Nanobody substitutions against the ribosomal silencing factor RsfS

The nanobody studied here covers a broad face of bacterial RsfS, where a sheet bearing aromatic and aliphatic side chains meets neighboring helices and loops. Acidic residues are scattered among these nonpolar groups. Every statement about binding below rests on computed structures and outcomes, with no experimental measurement behind it.

Target sequence: MYVIMTSRTLARKLAKVIVDHKGQDIVVLDFRKHSGFTDFFVICSGTSDRHVKAITDALDEELIKLKEKPIGREGYSLGHWSVLDYGNVVVHIFHALERKYYRLDQLWYDIPRISFKDITV

Starting nanobody: QVQLQESGGGLVQPGGSLRLSCAASGRLGGLSLDSWFRQAPGKEREFVAVAIGGSNRTFYADSVQGRFTVSRDDAKNTVYLQMNSLKPEDTAVYYCAILVQTSSGRLERYWGQGTQVTVSA

Predicted structure:
């Protein structure tokens, strides 16, 4: 029997993995008002190319345990920007310096941020 | 090094449509943020739309949701913004901005010079 997981619960679990692996500047964006798009972005930073890759690996391991298969995975081998697309949740892992330098958070400044009370961000 | 050239702007009546094009001089690769921004006279530049290259995910500012569509033609190395149901408040200079992951893995952002869209009342 498959366990039905809401997109919000998936976003929470992925955010927890990121925190546990020392991901920085974690932001969860709520796109649910944008019908036909994803429900959530989970955005974080790694401090090095190896850290970006390590966070990505940890997320992949967690999704295997949850029996969630990504629709797409981009950028992993280069270590500056990884995208894990799980349909209703999309994860972006950026190298911290490039996220700051290019002010990438401005792309989504109008999108509500949410927090999970059992996860310190 | 990538250069961007916008085209397709012009004068249109309310309710009309325009399609903006952003042609890149070099190949954009797979992973990118293909963005459109606009700036009306006397206002700050604001986000309009983004497509995540490689994953086919798109996102729109609330003010244009349902009216504008961003897309990409990889063979032509061109990003598009289809603007329907245009309103006077859409009057602005429209800029494309593409954040791309280079072959070295680093991120670079390129801006076009802008194209004027005028929606007459």
């Amino acid at each position: 029997m498959y366990v039905i997981m809401t997109s919000r619960t998936l976003a929470r679990k992925l955010a927890k993995v990121i925190v546990d692996h020392k991901g920085q500047d974690i932001v969860v964006l709520d796109f649910r008002k944008h019908s036909g798009f994803t429900d959530f972005f989970v955005i974080c930073s790694g401090t090095s190319d190896r850290h970006v890759k390590a966070i990505t690996d940890a997320l992949d391991e967690e999704l295997i345990k949850l029996k969630e298969k990504p629709i797409g995975r981009e950028g992993y081998s280069l270590g500056h920007w990884s995208v894990l697309d799980y349909g209703n949740v999309v994860v972006h892992i950026f190298h911290a310096l490039e996220r700051k330098y290019y002010r990438l958070d401005q792309l989504w400044y109008d999108i509500p941020r949410i927090s999970f009370k059992d996860i310190t961000v | 090094q990538v250069q961007l050239q916008e085209s397709g702007g012009g004068l249109v009546q309310p309710g009309g449509s325009l399609r903006l094009s952003c042609a890149a001089s070099g190949r954009l690769g797979g992973l990118s943020l293909d963005s459109w921004f606009r700036q009306a006279p006397g206002k700050e530049r604001e986000f309009v739309a983004v497509a995540i290259g490689g994953s086919n995910r798109t996102f729109y500012a609330d003010s244009v949701q349902g009216r504008f569509t961003v897309s990409r033609d990889d063979a032509k190395n061109t990003v598009y913004l289809q603007m329907n149901s245009l309103k006077p408040e859409d009057t602005a200079v429209y800029y494309c901005a593409i954040l791309v992951q280079t072959s070295s893995g680093r991120l670079e952002r390129y801006w076009g010079q802008g194209t004027q869209v005028t929606v007459s009342a």

Numbering runs sequentially along each chain, without an antibody scheme. At the start, CDR1 lies against target W81, CDR2 reaches target D85 and the loop around target F37, and CDR3 extends toward target E98 and Y102. Substitutions are always in the binder, and target residues are labelled as such. Each mutant is made from, and compared with, the working design, meaning the best so far.

1. What does R57Y/T58N/R109E do to the starting design? In CDR2, R57 forms a salt bridge with target D85 and T58 grazes target F37. In CDR3, R109 lies against target Y102 and hydrogen-bonds to its backbone.

Prediction: The modelled interface is essentially unchanged in quality, so the starting design stays. Y57 hydrogen-bonds to target D85 and meets target F37, T38 and V90, while E109 loses the backbone bond. Added packing may offset the lost polar interactions.

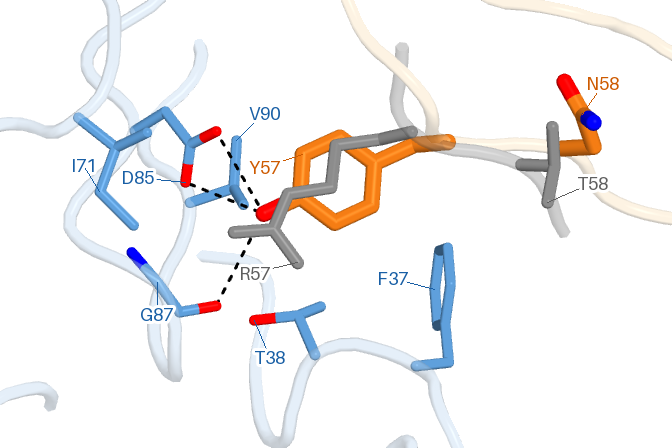
R57Y and T58N are shown near target F37, D85 and V90, with old side chains gray, new ones orange and target residues blue. These views use one predicted model apiece and draw its polar contacts as dashes; the discussion ignores those that don't recur across predictions.

2. How does T58A/R106H/R109I fare? T58 and R109 begin as above, and R106 in CDR3 only brushes target H80 and E98.

Prediction: The modelled interface improves greatly, and this mutant becomes the working design. The pose shifts, with H106 hydrogen-bonding to target E98, I109 resting against target Y102 and L107, and A58 making no stable contact. A nonpolar residue at 109 plausibly suits this helical patch, although no substitution is tested alone.

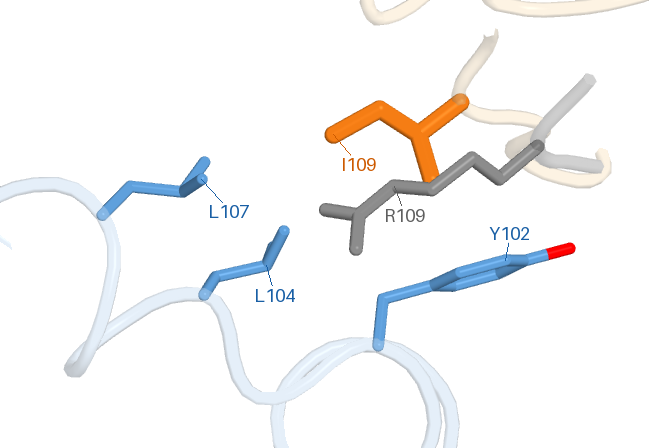
R109I is shown with target Y102, L104 and L107.

3. What follows from S55H/L99F/I109T? S55 in CDR2 scarcely reaches target D85. In CDR3, L99 contacts target W81, F94 and L104, and I109 contacts target Y102 and L107.

Prediction: The calculation strongly disfavors this mutant, and it is set aside. H55 gains a hydrogen bond to target D85, but F99 trades target W81 and F94 for target L107, and T109 keeps only target Y102. Disturbed nonpolar packing in CDR3 probably outweighs the new bond.

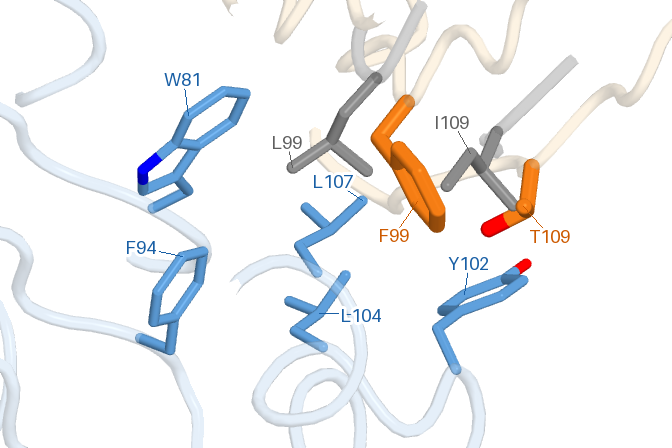
L99F and I109T appear among target W81, F94, Y102, L104 and L107.

4. What is the effect of V100T/L107P in CDR3? V100 skims target W81. Binder L107 sits against target W81, F94, E98 and Y102, and its backbone hydrogen-bonds to target E98 and Y102.

Prediction: The pair is predicted to strengthen binding and is carried forward. In a shifted pose, P107 gives up those backbone bonds and nestles among target H80, W81, F94, E98 and L104, while T100 remains marginal. Proline may hold the loop in a shape that fits this aromatic patch, but its share cannot be separated from that of T100.

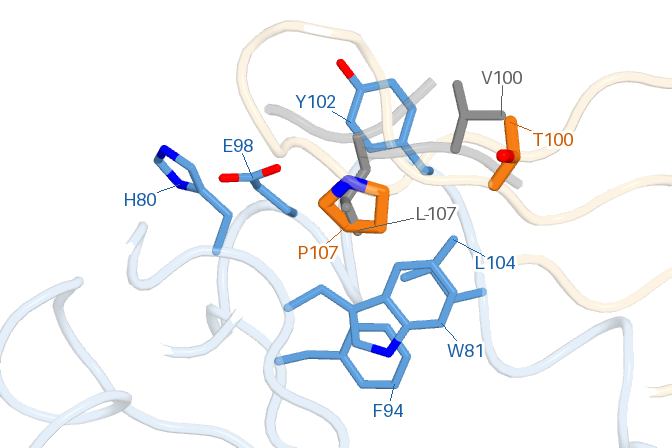
L107P and V100T are drawn with target H80, W81, F94, E98 and L104.

5. How does the interface respond to L33I/I52L/G54V? L33 in CDR1 now contacts target F41 and W108. In CDR2, I52 leans on target F37 and G54 has no consistent partner.

Prediction: The modelled interface deteriorates sharply, and the working design stands. I33 exchanges target F41 for W81, L52 loses target F37, and V54 meets target G72, R73 and E74. Binder R57 also leaves target F37, suggesting that the altered shapes loosen CDR2 from that loop.

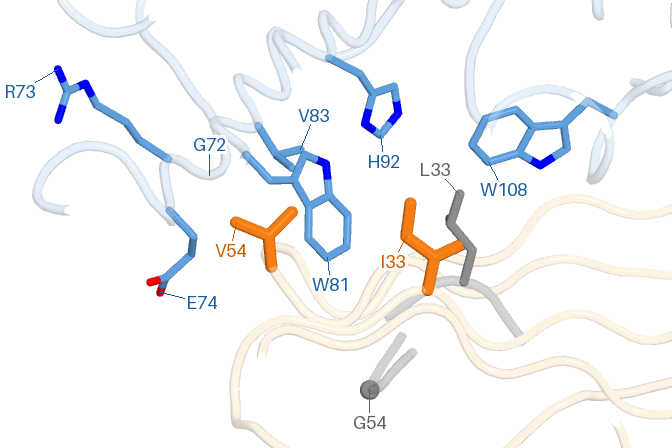
L33I and G54V are shown with target G72, R73, E74, W81 and W108.

6. What happens with L33V/E108L? L33 touches target F41 and W108, while E108 in CDR3 lies against target Y102 and hydrogen-bonds to it.

Prediction: The calculation finds little difference, and neither substitution is kept. V33 makes only glancing contact with target H92 and L107, and L108 stays against target Y102 without the bond. The lost contacts may be dispensable, or the two substitutions may compensate for each other.

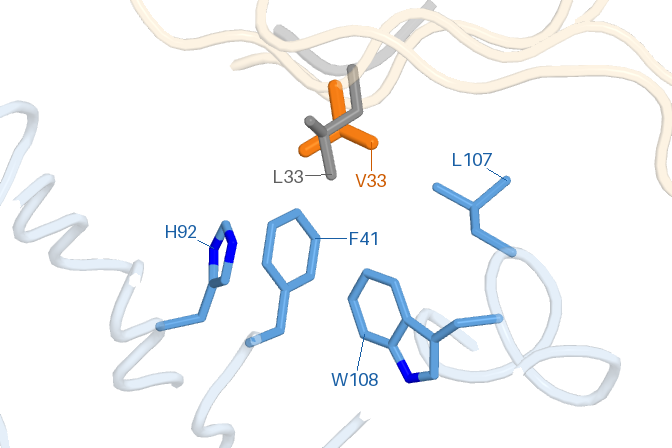
L33V appears with target F41, H92, L107 and W108.

7. Where does H106R/I109V lead? In CDR3, H106 contacts target H80 and hydrogen-bonds to target E98, while I109 now rests on target L104 and L107.

Prediction: This mutant is predicted to weaken binding greatly and is dropped. R106 forms a salt bridge with target E98 but leaves target H80, and V109 keeps the same partners. Elsewhere, binder L33, F47 and V50 lose target F41, D110 and F37, respectively. The local contacts do not explain so large a decline.

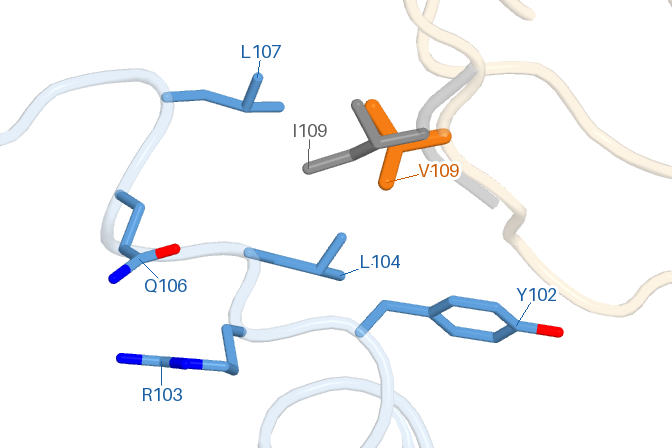
I109V is drawn beside target Y102, L104, Q106 and L107.

8. What should be expected of L31D/S104R? L31 in CDR1 lies across target E74, W81 and V83, and S104 in CDR3 grazes target L78 and H80.

Prediction: The mutant is heavily disfavored by the calculation and is not retained. D31 has the same neighbors but brings a negative charge close to target E74, while R104 remains peripheral. Repulsion and the cost of partly burying a carboxylate are likely causes, though S104R may contribute.

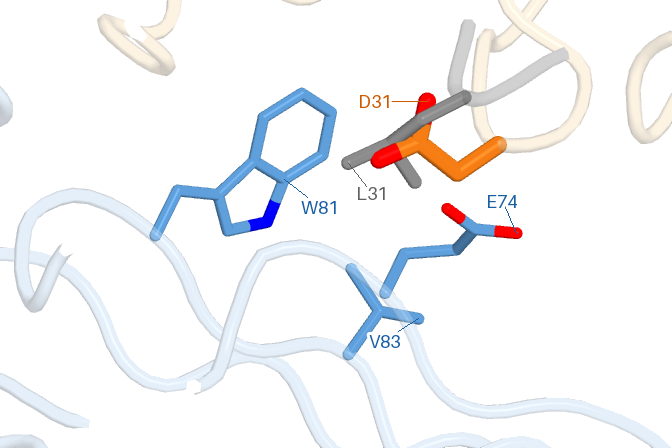
L31D is shown with target E74, W81 and V83.

9. How does L31D/L99F/P107L compare? L31 contacts target E74, W81 and V83; L99 now contacts target W81, L107 and W108; and P107 occupies the patch around target H80, W81 and F94.

Prediction: The modelled interface deteriorates severely, leaving the working design in place. The calculation cannot settle on a placement for the binder, so new contacts cannot be described. L31D and L99F each appeared in an earlier disfavored mutant, but the cause here remains unresolved.

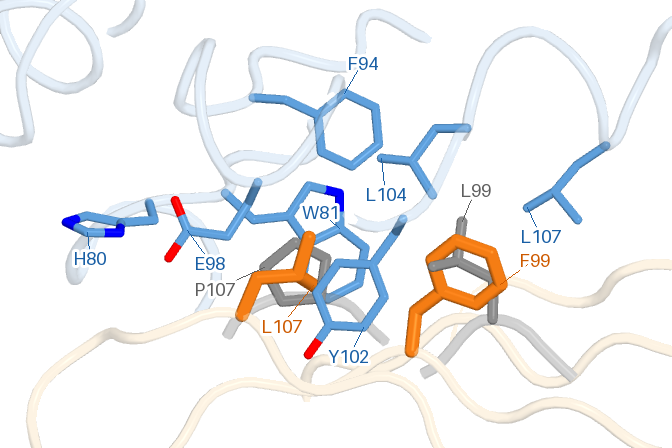
P107L and L99F are displayed with target H80, W81, F94 and L107.

10. What comes of R57M/F59V/P107L? In CDR2, R57 pairs with target D85 and hydrogen-bonds to the backbone of target F37 and G87, while F59 lies among target F31, H34, F37 and I111. P107 sits by target H80 and W81.

Prediction: Binding is predicted to weaken substantially, so the mutant is discarded. M57 contacts only target F41, V59 reaches just target F31 and T38, and binder L107 recovers its earlier backbone bonds. Losing both the salt bridge and the aromatic ring probably undermines CDR2, and removing the proline may add to the cost.

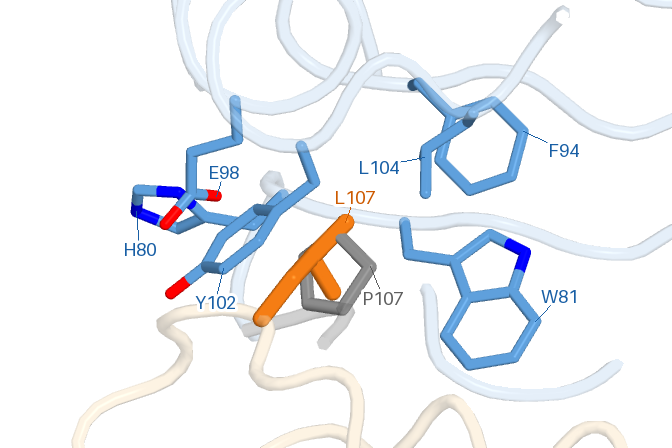
P107L appears with target H80, W81, F94, E98 and Y102.

11. What does S35I/R57V/A58W produce? S35 in CDR1 lightly touches target L107, R57 holds its salt bridge to target D85, and A58 shares a backbone hydrogen bond with target G36.

Prediction: The calculation strongly disfavors the combination, and the working design is kept. I35 meets target L107 and W58 spreads over target F41, D85, V90 and H92, but V57 has no lasting contact. Binder V50 and I52 also lose target F37. The added bulk apparently fails to replace the former CDR2 arrangement.

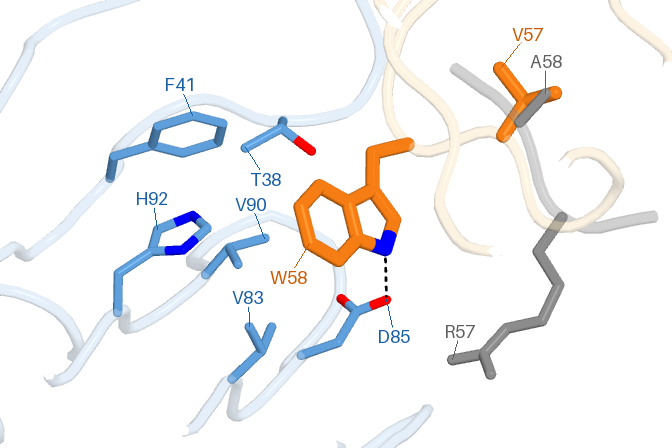
A58W and R57V are shown in an overlay of the two binders near target F41, D85, V90 and H92.

12. What is the result of L33F/A51W? L33 contacts target F41 and W108, and A51 in CDR2 just reaches target F37.

Prediction: Computed binding stays about level, and the mutant is not adopted. The pose shifts, and F33 covers target F41, W81, V83, V90 and H92, while W51 finds no regular partner. Binder V50 and I52 lose target F37, which may cancel the gain on the sheet.

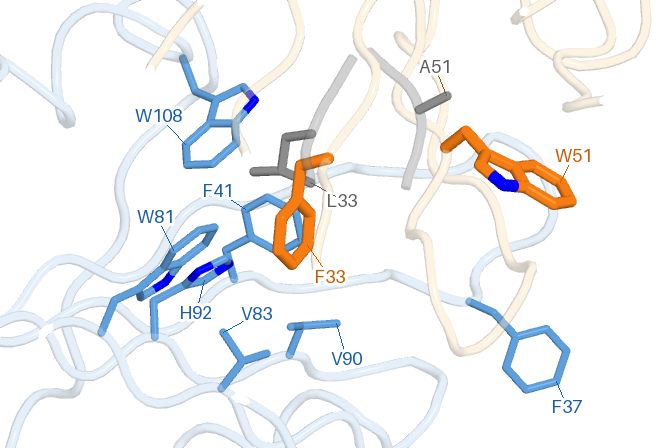
L33F and A51W are drawn with target F37, F41, W81, V83 and H92.

13. How does L33G/Q101D/E108D behave? L33 rests on target F41 and W108, Q101 in CDR3 lies against target W81, and E108 hydrogen-bonds to target Y102.

Prediction: A large weakening of binding is predicted, and nothing is carried forward. No reliable arrangement of the complex emerges, so contacts cannot explain the result. Removing a nonpolar side chain and placing an acid near target W81 are possible liabilities.

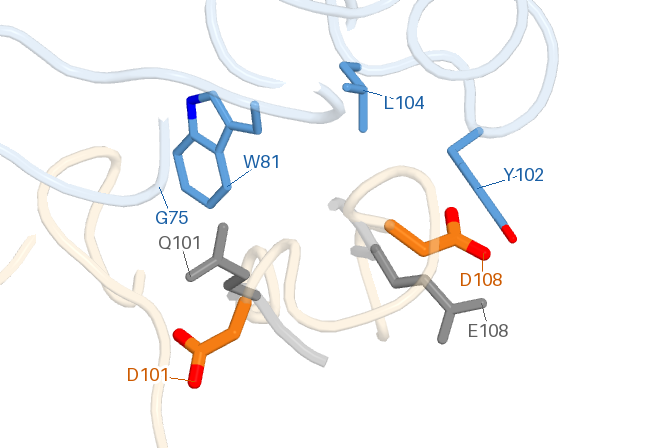
E108D and Q101D are overlaid on the working design's pose near target W81, Y102 and L104.

14. What does S32D/H106R/E108R do? S32 in CDR1 has no persistent contact, H106 touches target H80 and hydrogen-bonds to target E98, and E108 bonds to target Y102.

Prediction: The modelled interface improves, making this mutant the working design. R106 and R108 both form salt bridges with target E98 while preserving the contacts with target H80 and Y102, respectively. D32 only brushes target W81. Charge complementarity is the likely benefit, but H106R also appeared in disfavored mutant 7, so it does not guarantee a gain.

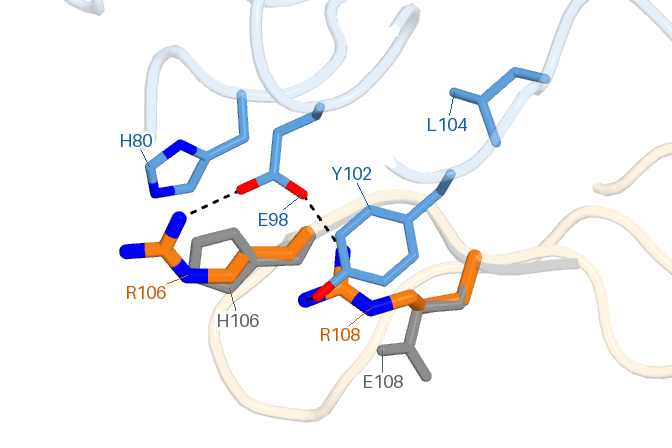
H106R and E108R are shown with target H80, E98, Y102 and L104.

15. What follows from S35L/A58N/F59N? S35 skims target L107, A58 now grazes target G36 and F37, and F59 lies among target F31, H34, F37 and I111.

Prediction: The modelled interface deteriorates greatly, and the mutant is set aside. L35 contacts target L107 and N58 makes a backbone bond to target G36, but N59 loses target H34 and I111. As in mutant 10, a smaller residue at 59 probably underfills this site, although neither mutant isolates that substitution.

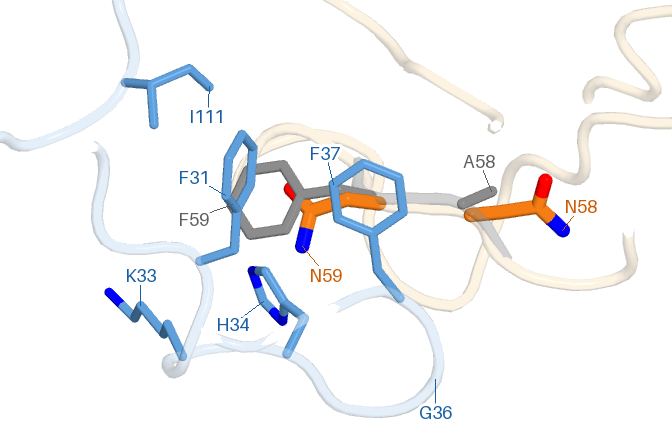
F59N and A58N appear with target F31, H34, G36, F37 and I111.

The best design overall is mutant 14, which has a confidently modelled interface and is predicted to bind far better than the start. It carries S32D/T58A/V100T/L107P/E108R/R109I, with position 106 restored to its original arginine.

Final sequence: QVQLQESGGGLVQPGGSLRLSCAASGRLGGLDLDSWFRQAPGKEREFVAVAIGGSNRAFYADSVQGRFTVSRDDAKNTVYLQMNSLKPEDTAVYYCAILTQTSSGRPRIYWGQGTQVTVSA

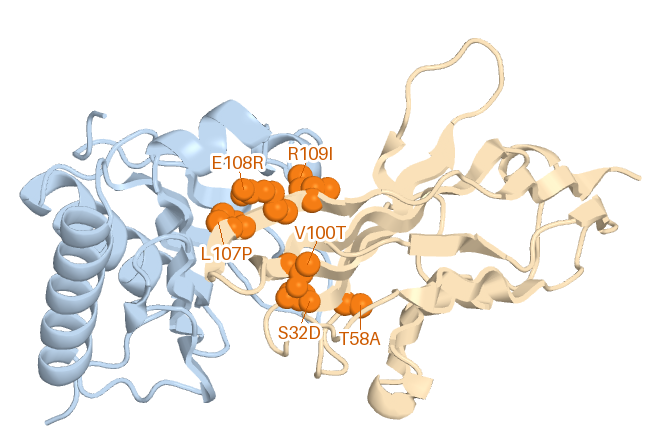
The whole final complex is shown with the target pale blue, the binder pale orange and side chains that differ from the start as orange spheres.

Against RsfS, the predictions favor a CDR3 that combines nonpolar packing with positive charge. Binder L99 and P107 cover target W81 and F94, I109 meets target L104 and L107, and R106 and R108 pair with target E98. In CDR2, they favor an aromatic residue at 59 for the site around target F31 and I111, and a residue at 57 that can bond to target D85, either arginine or apparently tyrosine. In CDR1, leucine suits position 31, while position 33 can accommodate nonpolar side chains of different sizes.

The predictions disfavor mutants that put an acid at binder position 31, remove the polar group at 57, shrink 59, place phenylalanine at 99 or shorten I109. Extra contacts elsewhere do not rescue those mutants. Because every mutant combines substitutions, these preferences are inferences, best supported in the combinations described.